Interviewer: The target is a HEPN domain-containing protein from Gammaproteobacteria.

Target sequence: MGRSKEDWMTREALQDMHEWIDENYGEGAIEEGSKEWSEAARAYEEYCDNMQQQHEDDLSREEYEYYLFMNSKEADATFYRDILELKVMLNSISNMTYNQTFLKMVFAHAVTILEVYLEDATKSLILSSNTYLSNTIKNVKPFSDSTFKLSEIALEADGIKKFVINKMSDNLFHNIPKALNTLSGILDRKINVASADVCLITSIRHDVVHRNGKNKDGAQIEITFSFVDNALEKIEKFVSALDQEIADPL

Starting minibinder: MYNLTVEELKHILSVLALEKYFRKRVFKGSGYPGSQLYIRLLDEAYDAVEEALEYVKARDKANGQ

Backbone model:
């Protein structure tokens, strides 16, 4: 890690910056050393950060799409396999010196596995039955309360089912009550699954990810092995109950 | 982390990548400041695990594994 790559990167980066500034502001339009030049250099730095961010987003999306492809056939079997493997990982990191970052990561990923399960189960239901597709269009936002152009639907190569699935990808599955309401709409019946534990867990994941591990009052949230282990069990209980509700015939 | 197998280290890397993806996908354009700190922590952890993976691979090859 202590390698001195900065020298070659600095020379190339400076040339790249000059070229970018000339392209975006005009050749010679901004005098070097001016205030305008400093602002242009800042804009270039923001552009580079955005391009790196876009590249990383694209790579991450490809990995997620591959993950869904590998797991799309059996949402419940995929969930239980992923949770089991995460439990194995949790035990592996318990032997590490100072493991708080990895405990936070395992905890956040447990919630991610739950969210992926909800998305996969939802899409699998719609794909499995024209009745569930019809219920989705009738009961689930945005399909139930928005207008769509016929061209949007007719130009979808694989028909209205694919259109609905693609629009469902814009749906947010990190909100457990909304996910349950979506499933209830698809099934055209109320799903009665106790969600208090997983709602608390997802709230804590929000603080871990968005508040630098601090709750709304600014107090540090301590993530322990037993806390994560307990969260995994509660997520499993929720999915088990939900699987039973989904498995019921119409 | 040097006590872990190649497969365990690869699993940690894939989970770190997936968590980064989920963070960015769900919060496209959100600007939540804590999210940037979390992503930096994931990137730093990824780099550390990747270094450990290379070491363990070399060690396993030297031991005929």
């Amino acid at each position: 890690m202590g390698r001195s790559k900065e020298d070659w990167m600095t020379r190339e980066a400076l040339q790249d910056m000059h070229e970018w500034i000339d392209e975006n502001y005009g050749e010679g339009a901004i005098e070097e050393g001016s205030k305008e030049w400093s602002e242009a250099a800042r804009a270039y730095e923001e552009y580079c950060d955005n391009m790196q961010q876009q590249h990383e987003d694209d790579l991450s999306r490809e990995e997620y799409e591959y993950y869904l492809f590998m797991n799309s056939k059996e949402a419940d079997a995929t969930f239980y396999r992923d949770i089991l493997e995460l439990k194995v990982m949790l035990n592996s990191i318990s032997n590490m010196t100072y493991n708080q970052t990895f405990l936070k990561m395992v905890f956040a990923h447990a919630v991610t596995i739950l969210e992926v399960y909800l998305e996969d189960a939802t899409k699998s239901l719609i794909l499995s039955s024209n009745t569930y597709l019809s219920n989705t269009i009738k009961n689930v936002k945005p399909f139930s309360d928005s207008t769509f152009k016929l061209s949007e639907i007719a130009l979808e190569a694989d028909g209205i089912k694919k259109f609905v699935i693609n629009k469902m990808s814009d749906n947010l599955f990190h909100n457990i009550p909304k996910a349950l309401n979506t499933l209830s709409g698809i099934l055209d019946r109320k799903i009665n699954v106790a969600s208090a534990d997983v709602c608390l867990i997802t709230s804590i994941r929000h603080d871990v990810v968005h508040r630098n591990g601090k709750n709304k009052d600014g107090a540090q949230i301590e993530i322990t092995f037993s806390f994560v282990d307990n969260a995994l069990e509660k997520i499993e209980k929720f999915v088990s109950a939900l699987d039973q509700e989904i498995a019921d015939p119409l | 982390m040097y006590n872990l197998t190649v497969e365990e280290l690869k699993h940690i890397l894939s989970v770190l990548a997936l968590e980064k993806y989920f963070r960015k996908r769900v919060f496209k354009g959100s600007g939540y400041p804590g999210s940037q700190l979390y992503i930096r922590l994931l990137d730093e952890a990824y780099d550390a695990v990747e270094e450990a993976l290379e070491y363990v691979k070399a060690r396993d090859k030297a031991n005929g594994q």

Designer: Every structure and every effect on binding here is computed rather than measured.

Interviewer: Is the binder's Y32D variant likely to gain or lose affinity?

Designer: It is predicted to gain affinity, and becomes the current lead. In a binder loop, Y32 rests against target H206 and H210, whereas D32 hydrogen-bonds to H210. A short carboxylate plausibly suits this histidine better than a bulky ring does.

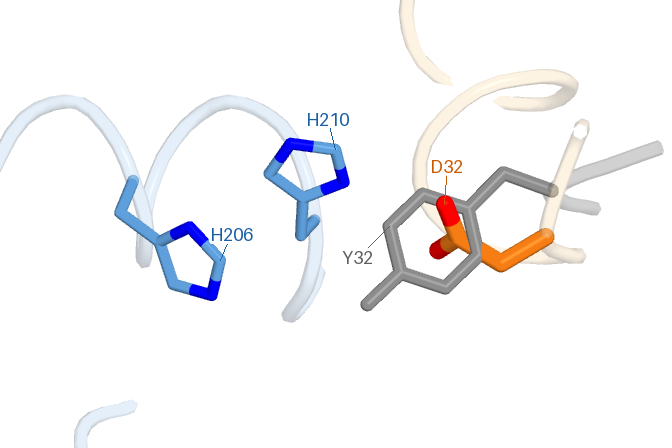
Y32D beside target H206 and H210, with the old side chain gray, the new one orange and target residues blue. Throughout, dashed lines are the polar contacts of just the one model drawn; some don't hold up in repeat predictions, and the text doesn't count them.

Interviewer: If we introduce E19N, should we expect improvement?

Designer: No, expect a steep decline, so the current lead stays. E19, in the binder's first helix, lies against target A108 and H109 and hydrogen-bonds to H109 and T112. The variant cannot be placed reliably on the target. Shorter, neutral asparagine may fail to replace those bonds, at least with the rest of this sequence unchanged.

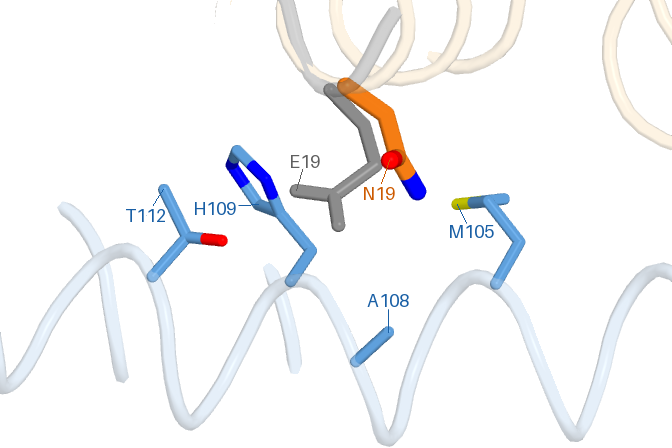
E19N laid onto the earlier design's pose, with target M105, A108, H109 and T112.

Interviewer: Briefly, what is the expected effect of V15N?

Designer: It is expected to diminish binding greatly, and is dropped. V15, on the first helix, nestles against target M89, M105 and H109. No dependable pose emerges with asparagine, probably because burying a polar amide among methionines is costly.

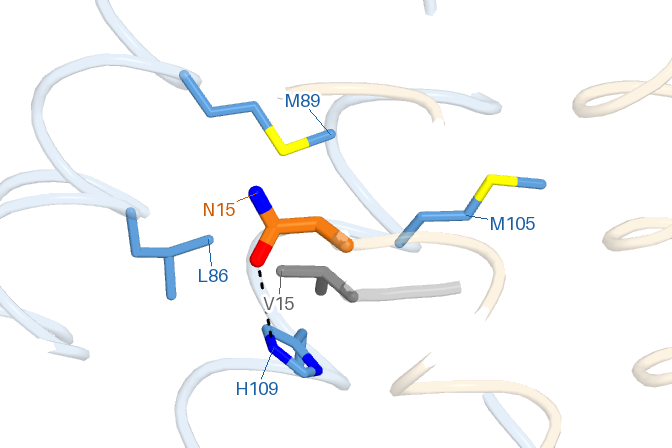
V15N with target L86, M89, M105 and H109.

Interviewer: In which direction does binding move with Y21Q?

Designer: Downward in the prediction, so tyrosine stays. From the first helix, Y21 leans on target S60, R61 and Y64, while Q21 finds no lasting contact. Binder R25 also loses a salt bridge to target D170. Glutamine seems a poor substitute for the ring's broad surface.

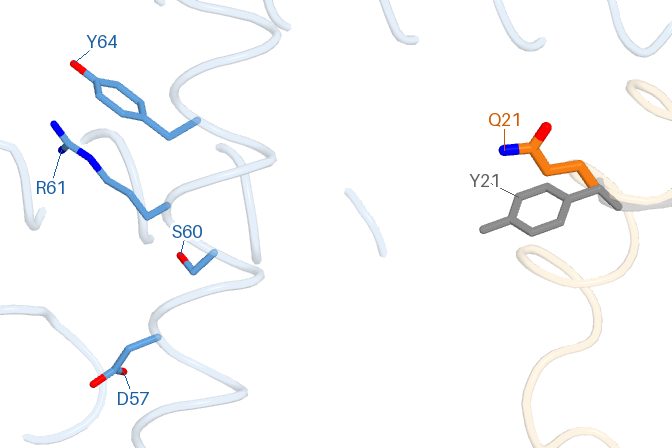
Y21Q with target D57, S60, R61 and Y64.

Interviewer: Tell me plainly whether Y21P helps or harms.

Designer: It harms predicted binding severely and is set aside. The ring that meets target S60, R61 and Y64 is gone, and the binder's placement becomes uncertain. Proline lacks a backbone amide hydrogen, so it may also disrupt the helix.

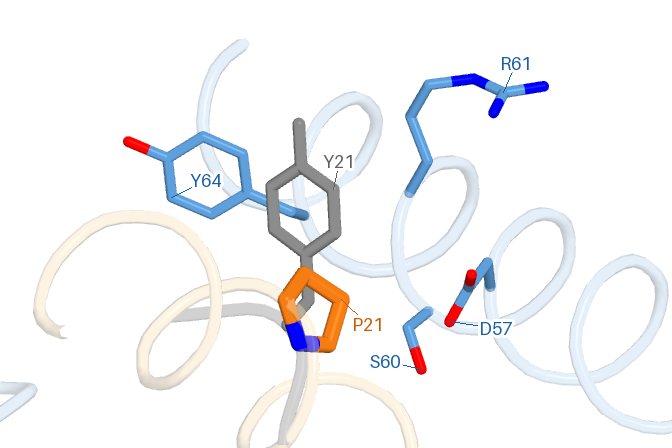
Y21P laid onto the earlier design's pose, with target D57, S60, R61 and Y64.

Interviewer: Evaluate D32H+G34Q: better binder, worse or equivalent?

Designer: A worse binder, as modelled, so neither edit is kept. H32 gives up the aspartate's hydrogen bond to target H210 and has no stable partner. On the second helix, Q34 packs against H210, where glycine only grazes target V209 and H210. Binder R25 also loses its hydrogen bond to target Y64. The added packing may not repay the lost bonds, but the blame cannot be divided between the edits.

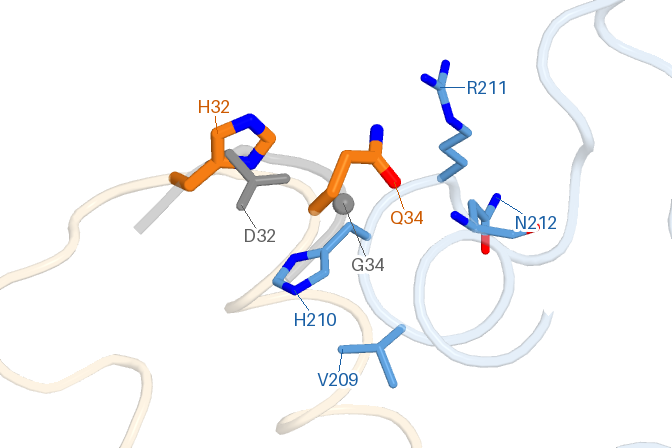
D32H+G34Q with target V209, H210, R211 and N212.

Interviewer: Is Y21E likely to gain or lose affinity?

Designer: It is predicted to lose a great deal, and the current lead stands. E21 keeps none of tyrosine's packing, and the binder shifts: its M1, L4 and R23 lose contact with target M96, S92 and V209, respectively. All three replacements here remove the ring, and glutamate may also be repelled by nearby target D57.

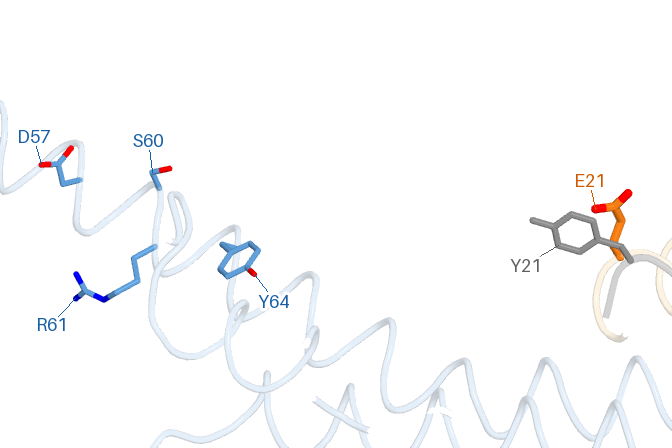
Y21E with target D57, S60, R61 and Y64.

Interviewer: Should we expect I12M+L41Q to improve the binder?

Designer: Yes, improvement is expected, and both edits enter the current lead. On the first helix, M12 retains isoleucine's contacts with target M89 and F102 and also reaches I93. On the second, L41 merely brushes target T101, while Q41 hydrogen-bonds to target N212. Binder V15 loses contact with target M105, and binder R25 its bond to target Y64. The longer hydrophobic reach, the new polar bond or both could outweigh those losses.

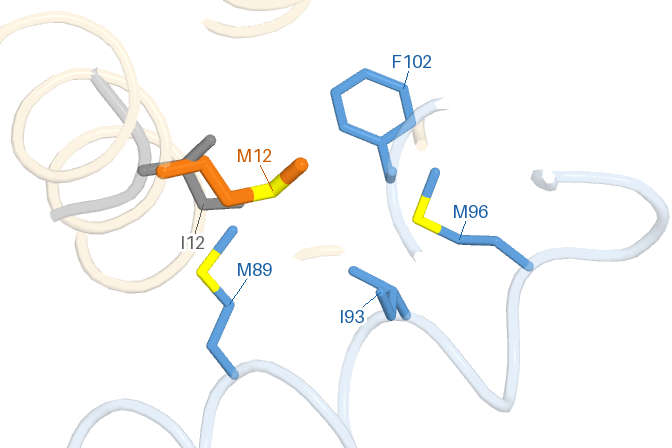
I12M with target M89, I93, M96 and F102.

Interviewer: In short, what should F22L do to binding?

Designer: It is expected to enhance binding, and is carried forward. Both side chains sit against target T112 and V116 from the first helix, so the local contacts don't explain the gain. The binder does shift. Its H11 gains a hydrogen bond to the backbone of target E85 and packing with V88, and its L16 meets target M89. Meanwhile binder L4 and E19 lose packing with target S92 and A108, and binder R23 loses a salt bridge to target E115. The smaller leucine may permit a better overall fit.

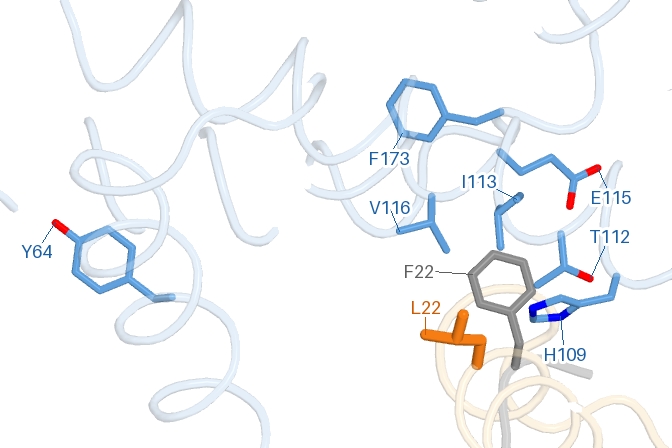
F22L with target Y64, H109, T112, I113, E115, V116 and F173.

Interviewer: Which way does binding go with K28S+A45E?

Designer: Sharply downward, by prediction, so the pair is discarded. Binder loop position 28 hardly meets the target with either residue. On the second helix, E45 lies against target F102 and M105 just as alanine does, putting a charge on a hydrophobic patch. Some packing appears elsewhere, but binder M1 leaves target M96 and F102, and binder E8 loses its hydrogen bond to target S92. The charge is a plausible cause, though it is not tested alone.

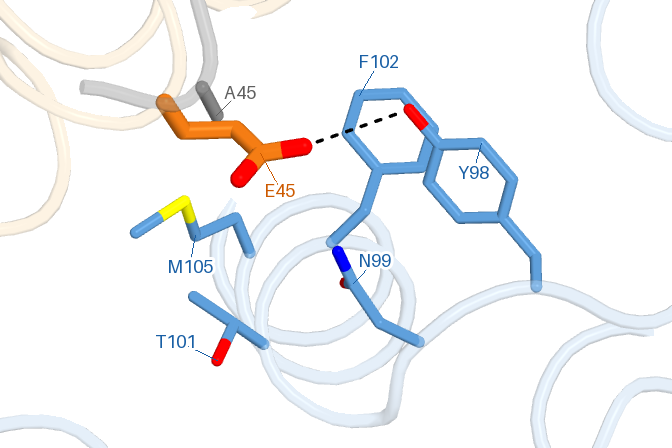
A45E with target Y98, N99, T101, F102 and M105.

Interviewer: Does S35V help or harm?

Designer: It greatly harms computed binding, so serine stays. S35, early in the second helix, skims target V209 and H210, and valine presses more closely on H210. Binder R23 regains its salt bridge to target E115, while binder L16 loses target M89. These contacts don't explain so large a drop.

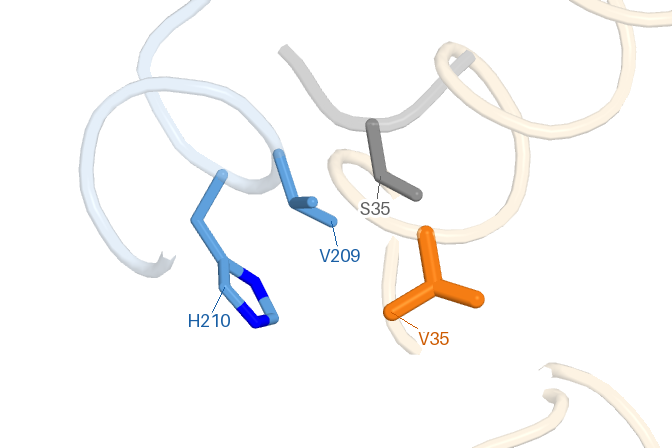
S35V with target V209 and H210.

Interviewer: Is E19N+R23T better, worse or equivalent?

Designer: It is predicted to bind better, and becomes the current lead. N19 trades glutamate's hydrogen bonds to target H109 and T112 for one to the backbone of M105, while still touching H109. One helical turn along, R23 holds a positive charge near target R205, whereas neutral T23 just grazes target T112. Contacts rearrange elsewhere too: binder V26 gains target T112, for example, and binder V15 loses target H109. Relief of the repulsion may let asparagine settle in. But E19N alone fares badly in an earlier lead, so the edits adopted in between could matter as well as R23T.

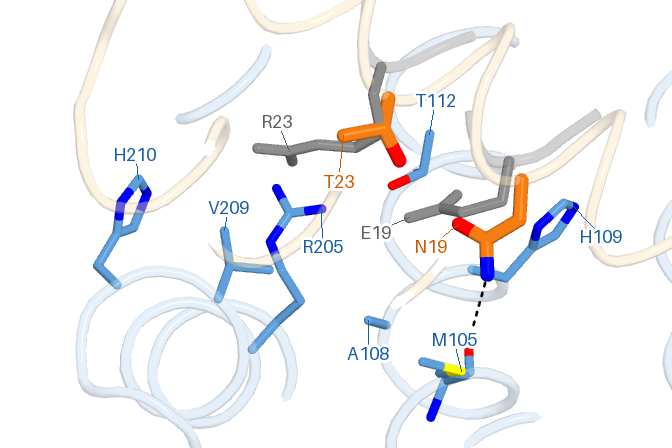
E19N+R23T with target M105, A108, H109, T112, R205, V209 and H210.

Interviewer: Would G64Q gain or lose affinity?

Designer: Likely neither; predicted affinity holds, and the edit is not adopted. Neither residue engages the target steadily from the binder's tail. Binder K28 loses a salt bridge to target D170, with little apparent cost.

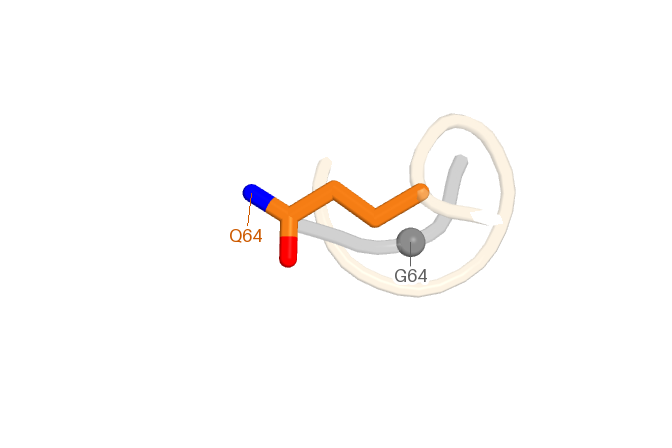
G64Q, with no target residue close enough to be drawn.

Interviewer: If we introduce L22H+Q41Y, should the binder improve?

Designer: No, expect no meaningful change, and the current lead remains. H22 keeps leucine's contact with target V116 and adds packing and a hydrogen bond with H109. Y41, like glutamine, hydrogen-bonds to target N212, and also rests against it. However, binder E8 loses contact with target S92, and binder H11 its bond to the backbone of target E85. Gains and losses may cancel.

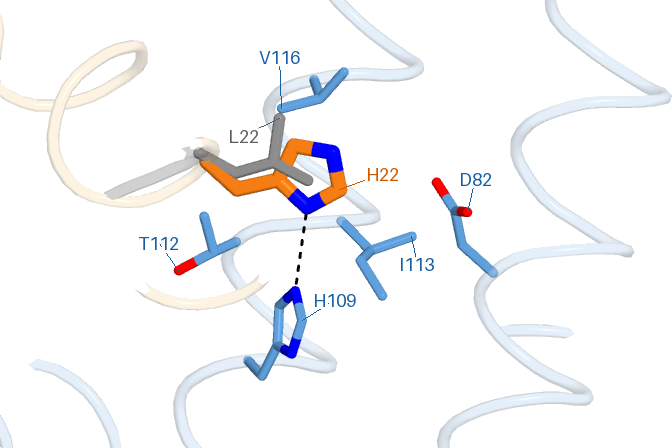
L22H with target D82, H109, T112, I113 and V116.

Interviewer: What effect is expected from S35L?

Designer: Essentially no effect on predicted binding, so serine is retained. Both residues only brush target V209 and H210, and binder Y38 loses contact with target M105. Size alone therefore seems not to explain valine's result. Its branching next to the backbone may suit the helix less, though the two edits are made in different leads.

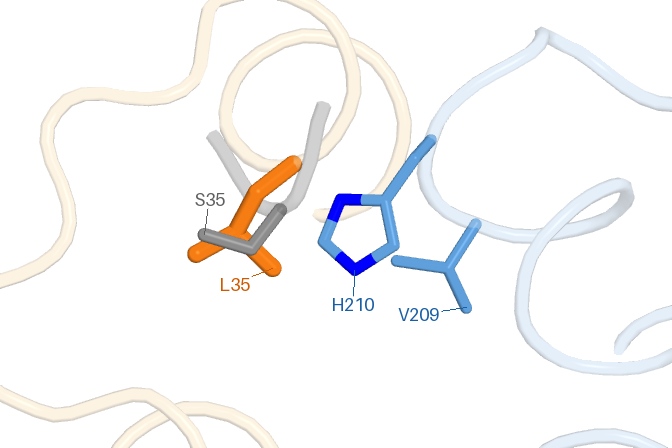
S35L with target V209 and H210.

Interviewer: Which design ranks best overall?

Designer: The one carrying Y32D+I12M+L41Q+F22L+E19N+R23T. It is predicted to bind far better than the start, and its interface is modelled with confidence.

Final sequence: MYNLTVEELKHMLSVLALNKYLTKRVFKGSGDPGSQLYIRQLDEAYDAVEEALEYVKARDKANGQ

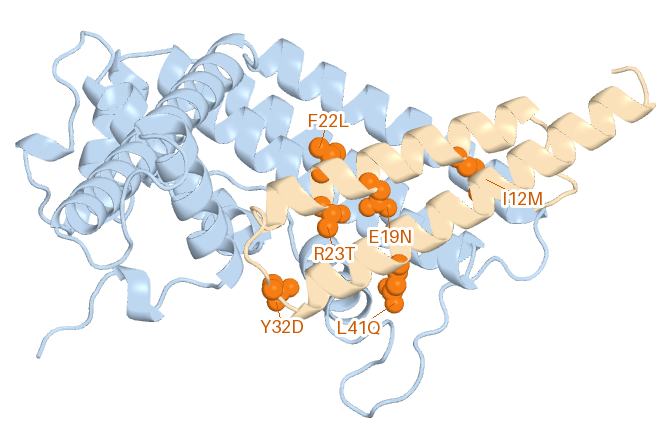
The whole final complex, with the target pale blue, the binder pale orange and side chains that differ from the start as orange spheres.

Interviewer: What does this target want from a binder?

Designer: The predictions favor nonpolar side chains against target M89, I93, F102 and M105, supplied by binder M12, V15, L16, L42, A45 and V49. They prefer leucine to phenylalanine at binder position 22, beside target V116. Binder F27 and Y38 cover the area around target V209, though neither is varied.

Around that packing, they favor polar groups with partners: binder D32 with target H210, Q41 with target N212, and N19 with the backbone of target M105. The last two are supported only in paired edits, N19 together with a neutral residue at binder position 23. Binder R25 adds salt bridges to target E119 and D120.

They argue against asparagine at binder position 15, valine at 35, and replacing Y21 with glutamine, glutamate or proline, although that ring is not among the final contacts. More tentatively, they favor keeping negative charge off target F102 and M105, and positive charge away from target R205.